# Designing a minibinder for a Segetibacter response regulatory domain

The target is a response regulatory domain-containing protein from Segetibacter.

Target sequence: MGLGTVFEEQVEVTAKPRSMTNNVYKDAYPGLLEKVVLSVDDNEMNQLVIAKIMTNAGMKTVTVPNGAEAIKKLKEGLKPDFILMDLEMPVMNGMEASEFIRRNISSQIPIIINSGSVSDVQKWRLRRLGIDEFLEKPYSMKDVFSKLSKYAAVCPA

Starting binder: QKEEEMRKAFKEVYDSAGNPAAKKFVLTFMNLFQLYLENDGDEEERESARRVMEKNEKKHGFSPSDFEEIFRLLQ

Every structure and every effect described here comes from computation rather than measurement.

## N31Q

N31, on the binder's second helix, rests against target T14 and V49 and hydrogen-bonds to the backbone of target Y139. After N31Q, does predicted binding go down?

No, it stays about level, and the starting design remains the incumbent. The longer amide keeps V49 and the hydrogen bond but leaves T14. Nearby, binder Q34 trades its hydrogen bond to target T14 for contact with A15, and binder M30 slips off target F7 and Q10.

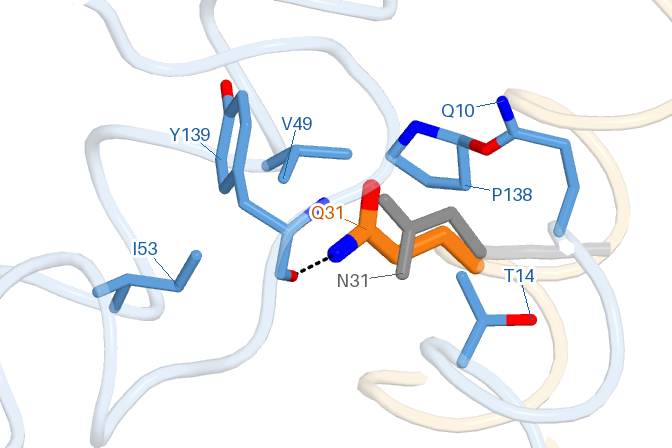
N31Q near target T14, V49 and Y139, with the old side chain gray, the new one orange and the target's residues blue. Each close-up shows one of several predicted models, with close polar atoms joined by dashes; only those that persist from model to model count as bonds in the text.

## L35V

One turn along, binder L35 lies against target V49 and K52. Is predicted binding after L35V up, down or flat?

Down, by a long way, and the mutant has no reliable placement on the target. Valine is shorter and less comfortable in a helix, so it probably cannot fill the space leucine occupies.

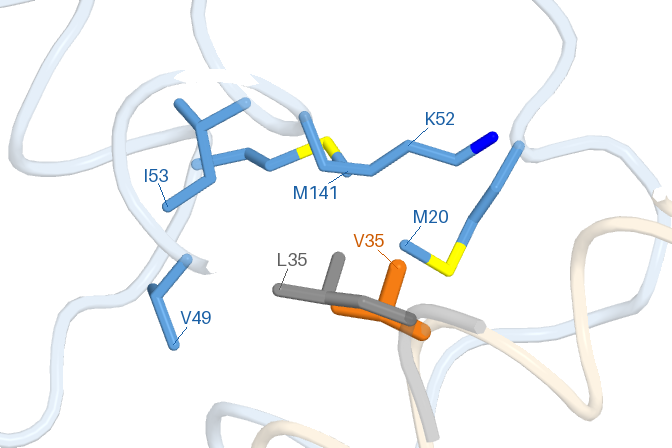
L35V with target V49, K52, I53 and M141.

## E3L/M30L

E3, on the binder's first helix, only grazes target A15, while M30 on the second contacts target F7, Q10 and V11. Is E3L/M30L harmful or helpful to the modelled complex?

Harmful, and the binder's position becomes uncertain. M30L is the likelier cause, since branched leucine may fit less well than flexible methionine, but the pair does not separate the changes.

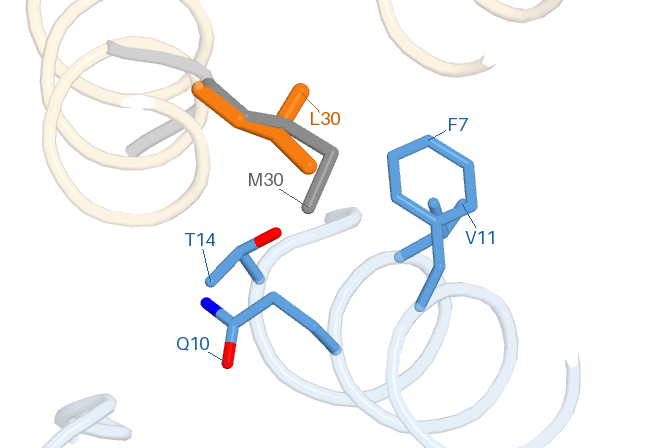
M30L with target F7, Q10, V11 and T14.

## N31H

Back to binder N31, with its contacts to target T14 and V49 and its hydrogen bond to Y139. What is the net effect of N31H on predicted binding?

A net gain, and this mutant becomes the incumbent. Histidine keeps T14 and V49 while giving up the hydrogen bond, which is therefore dispensable. Its flat ring may simply fit this partly nonpolar site better than an amide does.

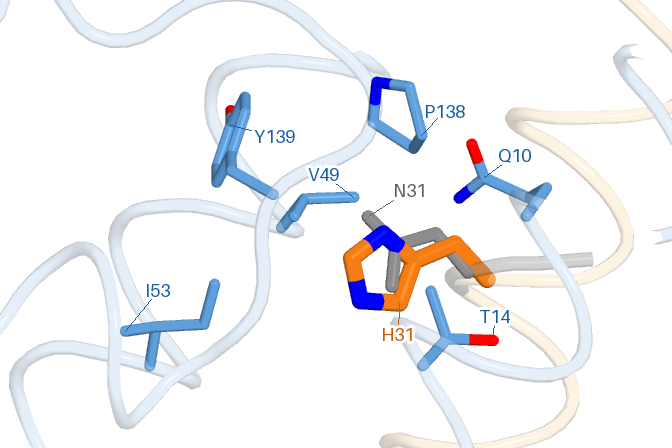
N31H with target T14, V49 and Y139.

## G41A/M53Y

Neither G41, in a binder loop, nor M53, on the third helix, touches the target consistently. Does G41A/M53Y lower the expected binding?

No, it raises it, and both changes are carried forward. A41 just brushes target K52, and Y53 target M45. More happens elsewhere: the backbone of binder L27 hydrogen-bonds to target Q10, binder T28 reaches target N46, and binder F29 meets target M45. Meanwhile binder Y36 lets go of target L48, and binder N56 loses a hydrogen bond to target E44. The pair may reseat the second helix, though neither change can be credited alone.

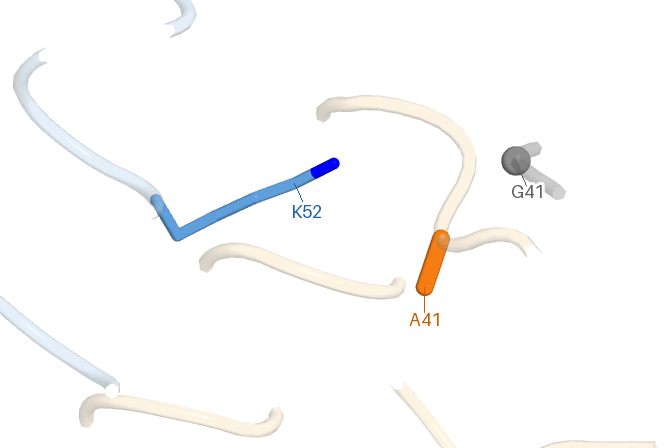
G41A beside target K52.

## V52I

Binder V52, on the third helix, sits against target E44, M45 and L48. Up, down or flat: where does V52I take predicted binding?

Down, so the incumbent stays. Isoleucine touches the same residues, and the contacts do not explain the loss. The site may be fitted closely to valine's size and shape.

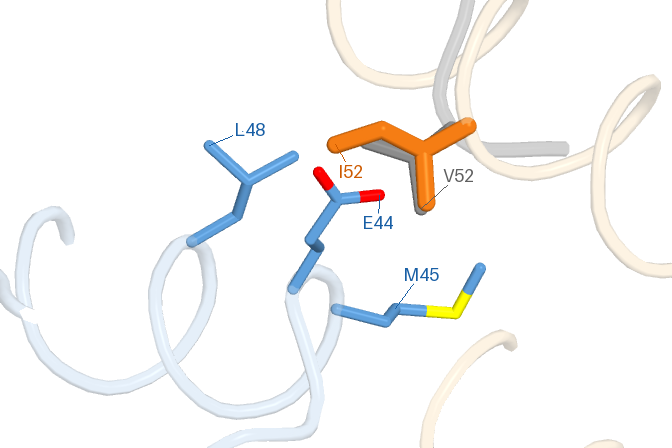
V52I with target E44, M45 and L48.

## K55R/N56L

Further along that helix, binder K55 forms a salt bridge with target E44, and binder N56 now has no lasting target contact. Does K55R/N56L help or harm the predicted complex?

It harms it badly, leaving no dependable binding arrangement. Arginine keeps the positive charge, so charge alone does not protect this corner. Its different shape could be responsible, as could a greasy leucine near the polar E44.

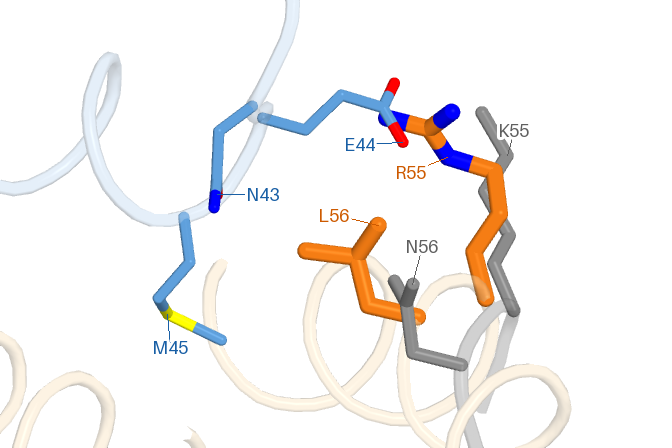
K55R/N56L with target N43, E44 and M45.

## T28S/D40G/V52T

Binder T28 contacts target M45 and N46, D40 in the loop skims target K52, and binder V52 meets target E44, M45 and L48. What does T28S/D40G/V52T do to computed binding overall?

It brings a net loss. S28 gives up N46, and T52 gives up E44. The backbone of G40 hydrogen-bonds to target K52 in place of binder N39's, and binder K11 gains a salt bridge with target E8. Both threonine-to-serine and valine-to-threonine remove a methyl group, so thinner nonpolar packing around M45 is a plausible cause.

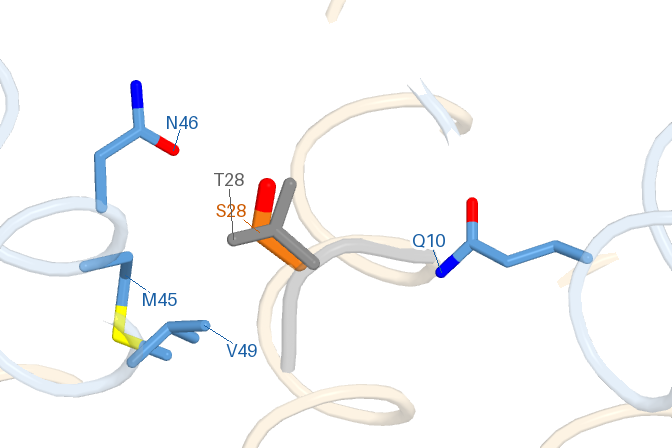
T28S with target Q10, M45, N46 and V49.

## Y14H

Y14, on the binder's first helix, leans on target F7 and hydrogen-bonds to the backbone of target L3. After Y14H, is binding predicted to fall?

Yes, steeply, and no clear docking remains. Histidine is aromatic too, but smaller and more polar. It probably covers F7 less well and lacks the reach of tyrosine's hydroxyl.

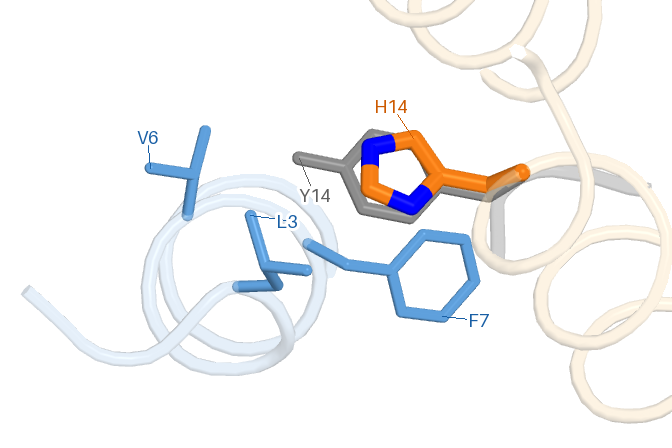
Y14H with target L3, V6 and F7.

## E3M/A49M

Binder E3 has no regular partner on the target, and A49, on the third helix, scarcely reaches target L48. With E3M/A49M, is expected binding up, down or flat?

Flat, so neither change is kept. Neither methionine settles against the target, although binder E38 gains a backbone hydrogen bond with target K16. Extra nonpolar bulk seems to offer little when it finds no partner. The tolerance at position 3 also adds to the suspicion of M30L in the earlier pair.

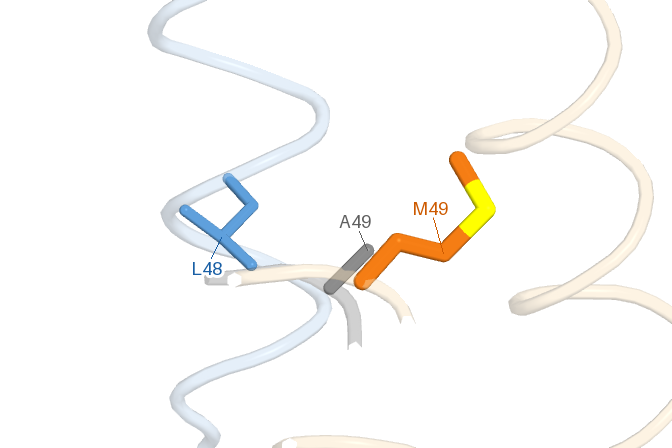
A49M beside target L48.

## L32I

In the middle of the second helix, binder L32 nestles against target L48 and V49. Is L32I helpful or harmful to the modelled complex?

Very harmful, and the mutant cannot be placed with confidence. The two side chains have the same atoms, which points to shape. Isoleucine branches right beside the backbone, as valine does at position 35, and may fit poorly between the helices.

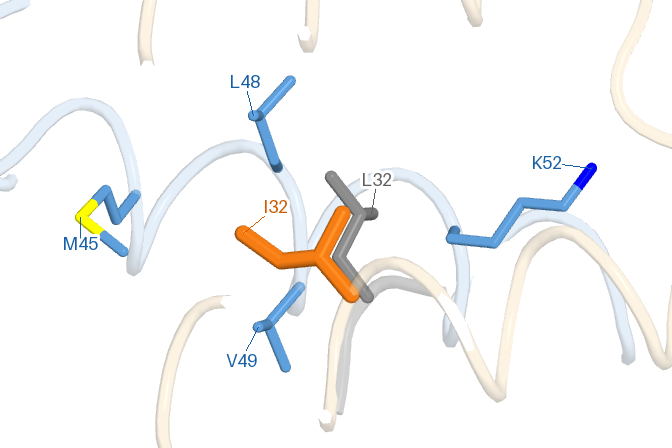
L32I with target M45, L48, V49 and K52.

## Y14Q/A49D

Binder Y14 covers target F7 and bonds to the backbone of target L3, while binder A49 lies at the fringe of target L48. What is the net predicted effect of Y14Q/A49D?

A large loss, with no trustworthy structure for the complex. Removing tyrosine's ring could be enough, given Y14H. An aspartate beside a nonpolar leucine may add a cost of its own.

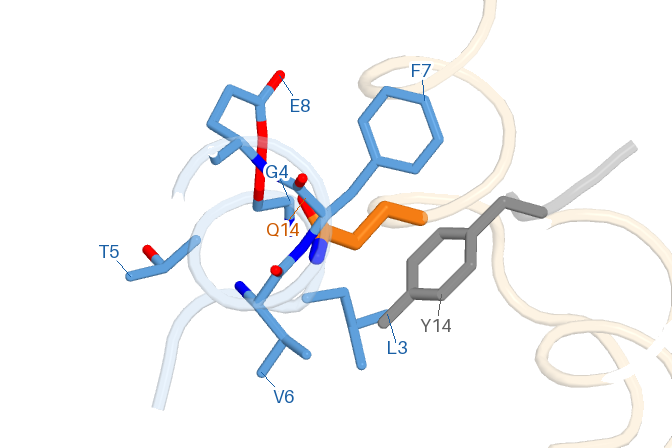
Y14Q with target L3 through E8.

## M30K/H31Q/D40G

Binder M30 touches target F7 and V11, H31 touches target T14 and V49, and D40 glances off target K52. Does M30K/H31Q/D40G send predicted binding down?

Yes, far down, and the docking is unresolved. Lysine brings a charge to a nonpolar patch, and glutamine probably surrenders the advantage histidine brought. Their shares, and that of D40G, cannot be separated.

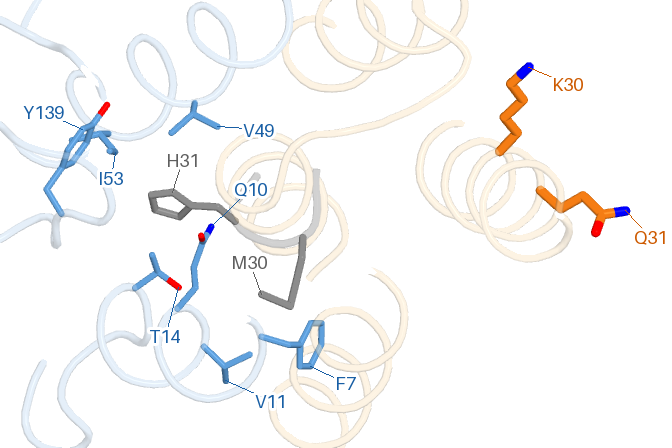
H31Q and M30K with target F7, V11, T14 and V49.

## R7N/L32P/V52H

R7, on the binder's first helix, lies across target F7 and V11. Binder L32 meets target L48 and V49, and binder V52 meets target E44, M45 and L48. Is computed binding up, down or flat for R7N/L32P/V52H?

Sharply down, with no settled position on the target. Each change has a possible cost: asparagine lacks arginine's long carbon stem, proline disrupts helices, and histidine is bulky for a site where even isoleucine fares worse than valine.

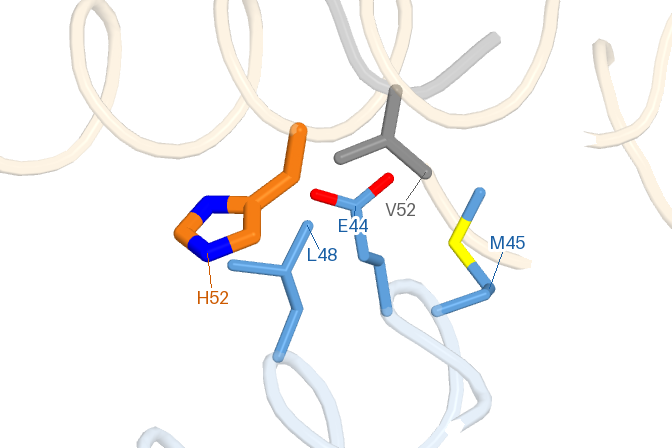
V52H with target E44, M45 and L48.

## Y36F/D40G/E57K

Binder Y36 rests on target K52, D40 is only at that lysine's edge, and E57 on the third helix has no stable target contact. Does Y36F/D40G/E57K harm or help the predicted complex?

It helps, and all three changes pass into the new incumbent. F36 stays against K52, so the hydroxyl appears unnecessary. The backbone of G40 takes over the hydrogen bond to K52 from binder N39, and K57 remains off the interface. Glycine may let the loop adjust, but the same exchange occurs in T28S/D40G/V52T, which loses ground, so the source of the gain stays open.

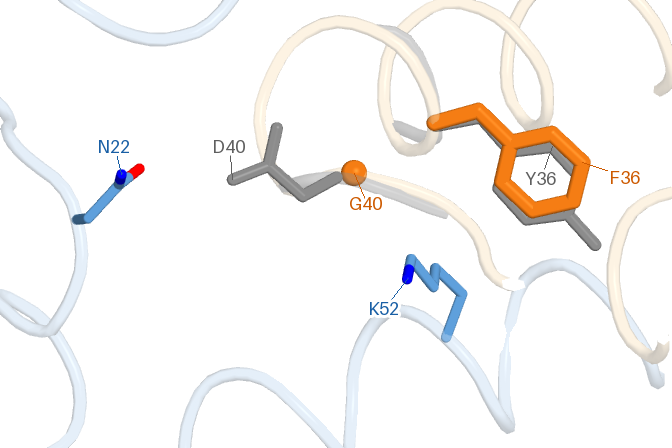
Y36F and D40G with target N22 and K52.

## R7M/Y14M/F36H

Binder R7 contacts target F7 and V11, binder Y14 also contacts F7, and binder F36 contacts target K52. What is the net effect on expected binding when the incumbent takes on R7M/Y14M/F36H?

A heavy loss, and the complex is no longer well defined. Every mutant lacking Y14 has fared badly, making it a natural suspect. Losing arginine or putting a more polar ring beside K52 could also contribute.

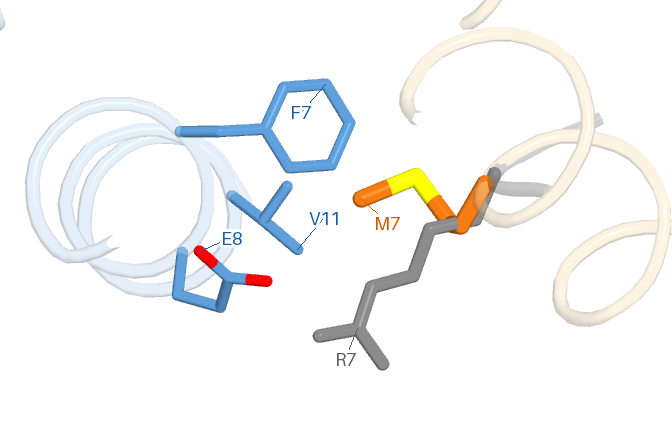
R7M with target F7, E8 and V11.

## M30F

Binder M30 still lies against target F7 and V11. Does predicted binding drop after M30F?

Yes, greatly. Phenylalanine reaches the same residues, and binder Y14 gains a hydrogen bond to the backbone of target T5. However, binder L27 and E38 lose their hydrogen bonds to target Q10 and K16, and binder T28 leaves target N46. The rigid ring may push the second helix out of position, where methionine can bend to fit.

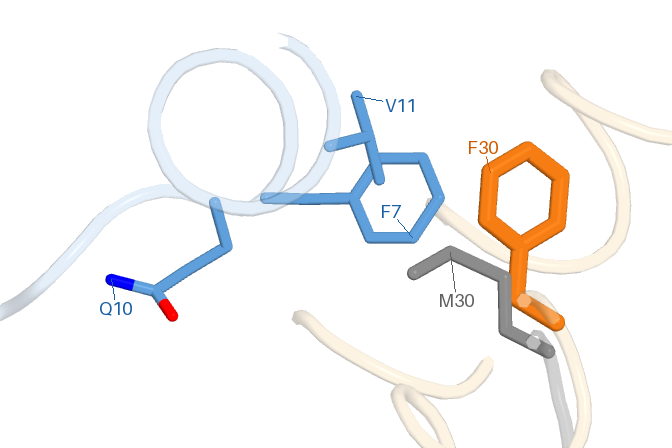
M30F with target F7, Q10 and V11.

## H31S/K55Y

Binder H31 sits against target T14 and V49, and binder K55 pairs with target E44. Does H31S/K55Y leave predicted binding up, down or flat?

Far down, with no convincing placement. Serine is probably too small to span histidine's site, and tyrosine cannot form the salt bridge. Either could account for the loss.

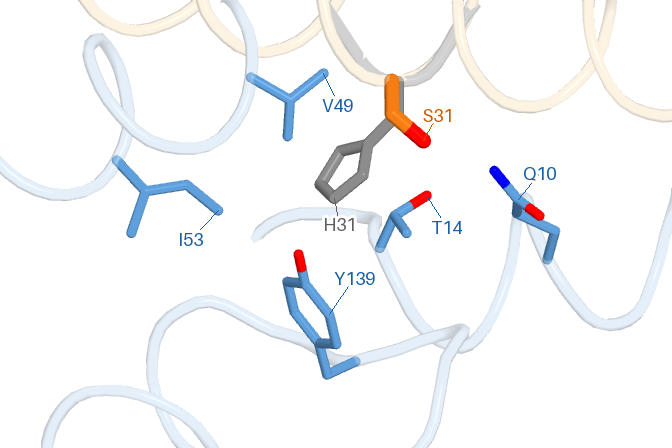
H31S with target T14, V49 and Y139.

## What this target wants from a binder

The best design carries N31H/Y36F/D40G/G41A/M53Y/E57K. It is predicted to bind far better than the start, with a confidently modelled interface.

Final binder: QKEEEMRKAFKEVYDSAGNPAAKKFVLTFMHLFQLFLENGADEEERESARRVYEKNKKKHGFSPSDFEEIFRLLQ

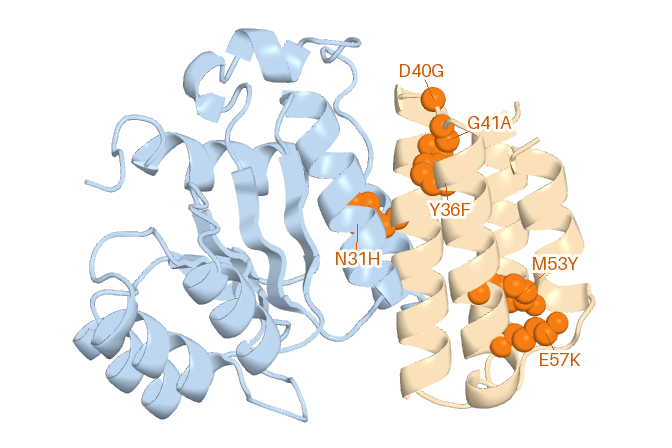
The final complex, with the target pale blue, the binder pale orange and side chains that differ from the start as orange spheres.

The predictions favor a closely fitted, largely nonpolar face built around the binder's second helix. Leucines at binder positions 32 and 35 cover target L48, V49, K52, I53 and M141. Histidine at 31 spans target T14 and V49, and flexible methionine at 30 fits target F7 and V11. The first helix surrounds F7, where the large ring of binder Y14 is preferred, while the third offers a compact valine at 52 to target M45 and L48.

At the rim, the favored design keeps salt bridges from binder K55 to target E44 and from binder E45 to target K52, with binder F36 and the G40 backbone also engaging that lysine. The changes at 36, 40, 41, 53 and 57 are supported only in their groups.

The predictions discourage branching next to the backbone at binder positions 32 and 35, a rigid ring at 30, a smaller residue at 14 and extra bulk at 52. Across this interface, a side chain's shape appears to matter as much as its chemical class.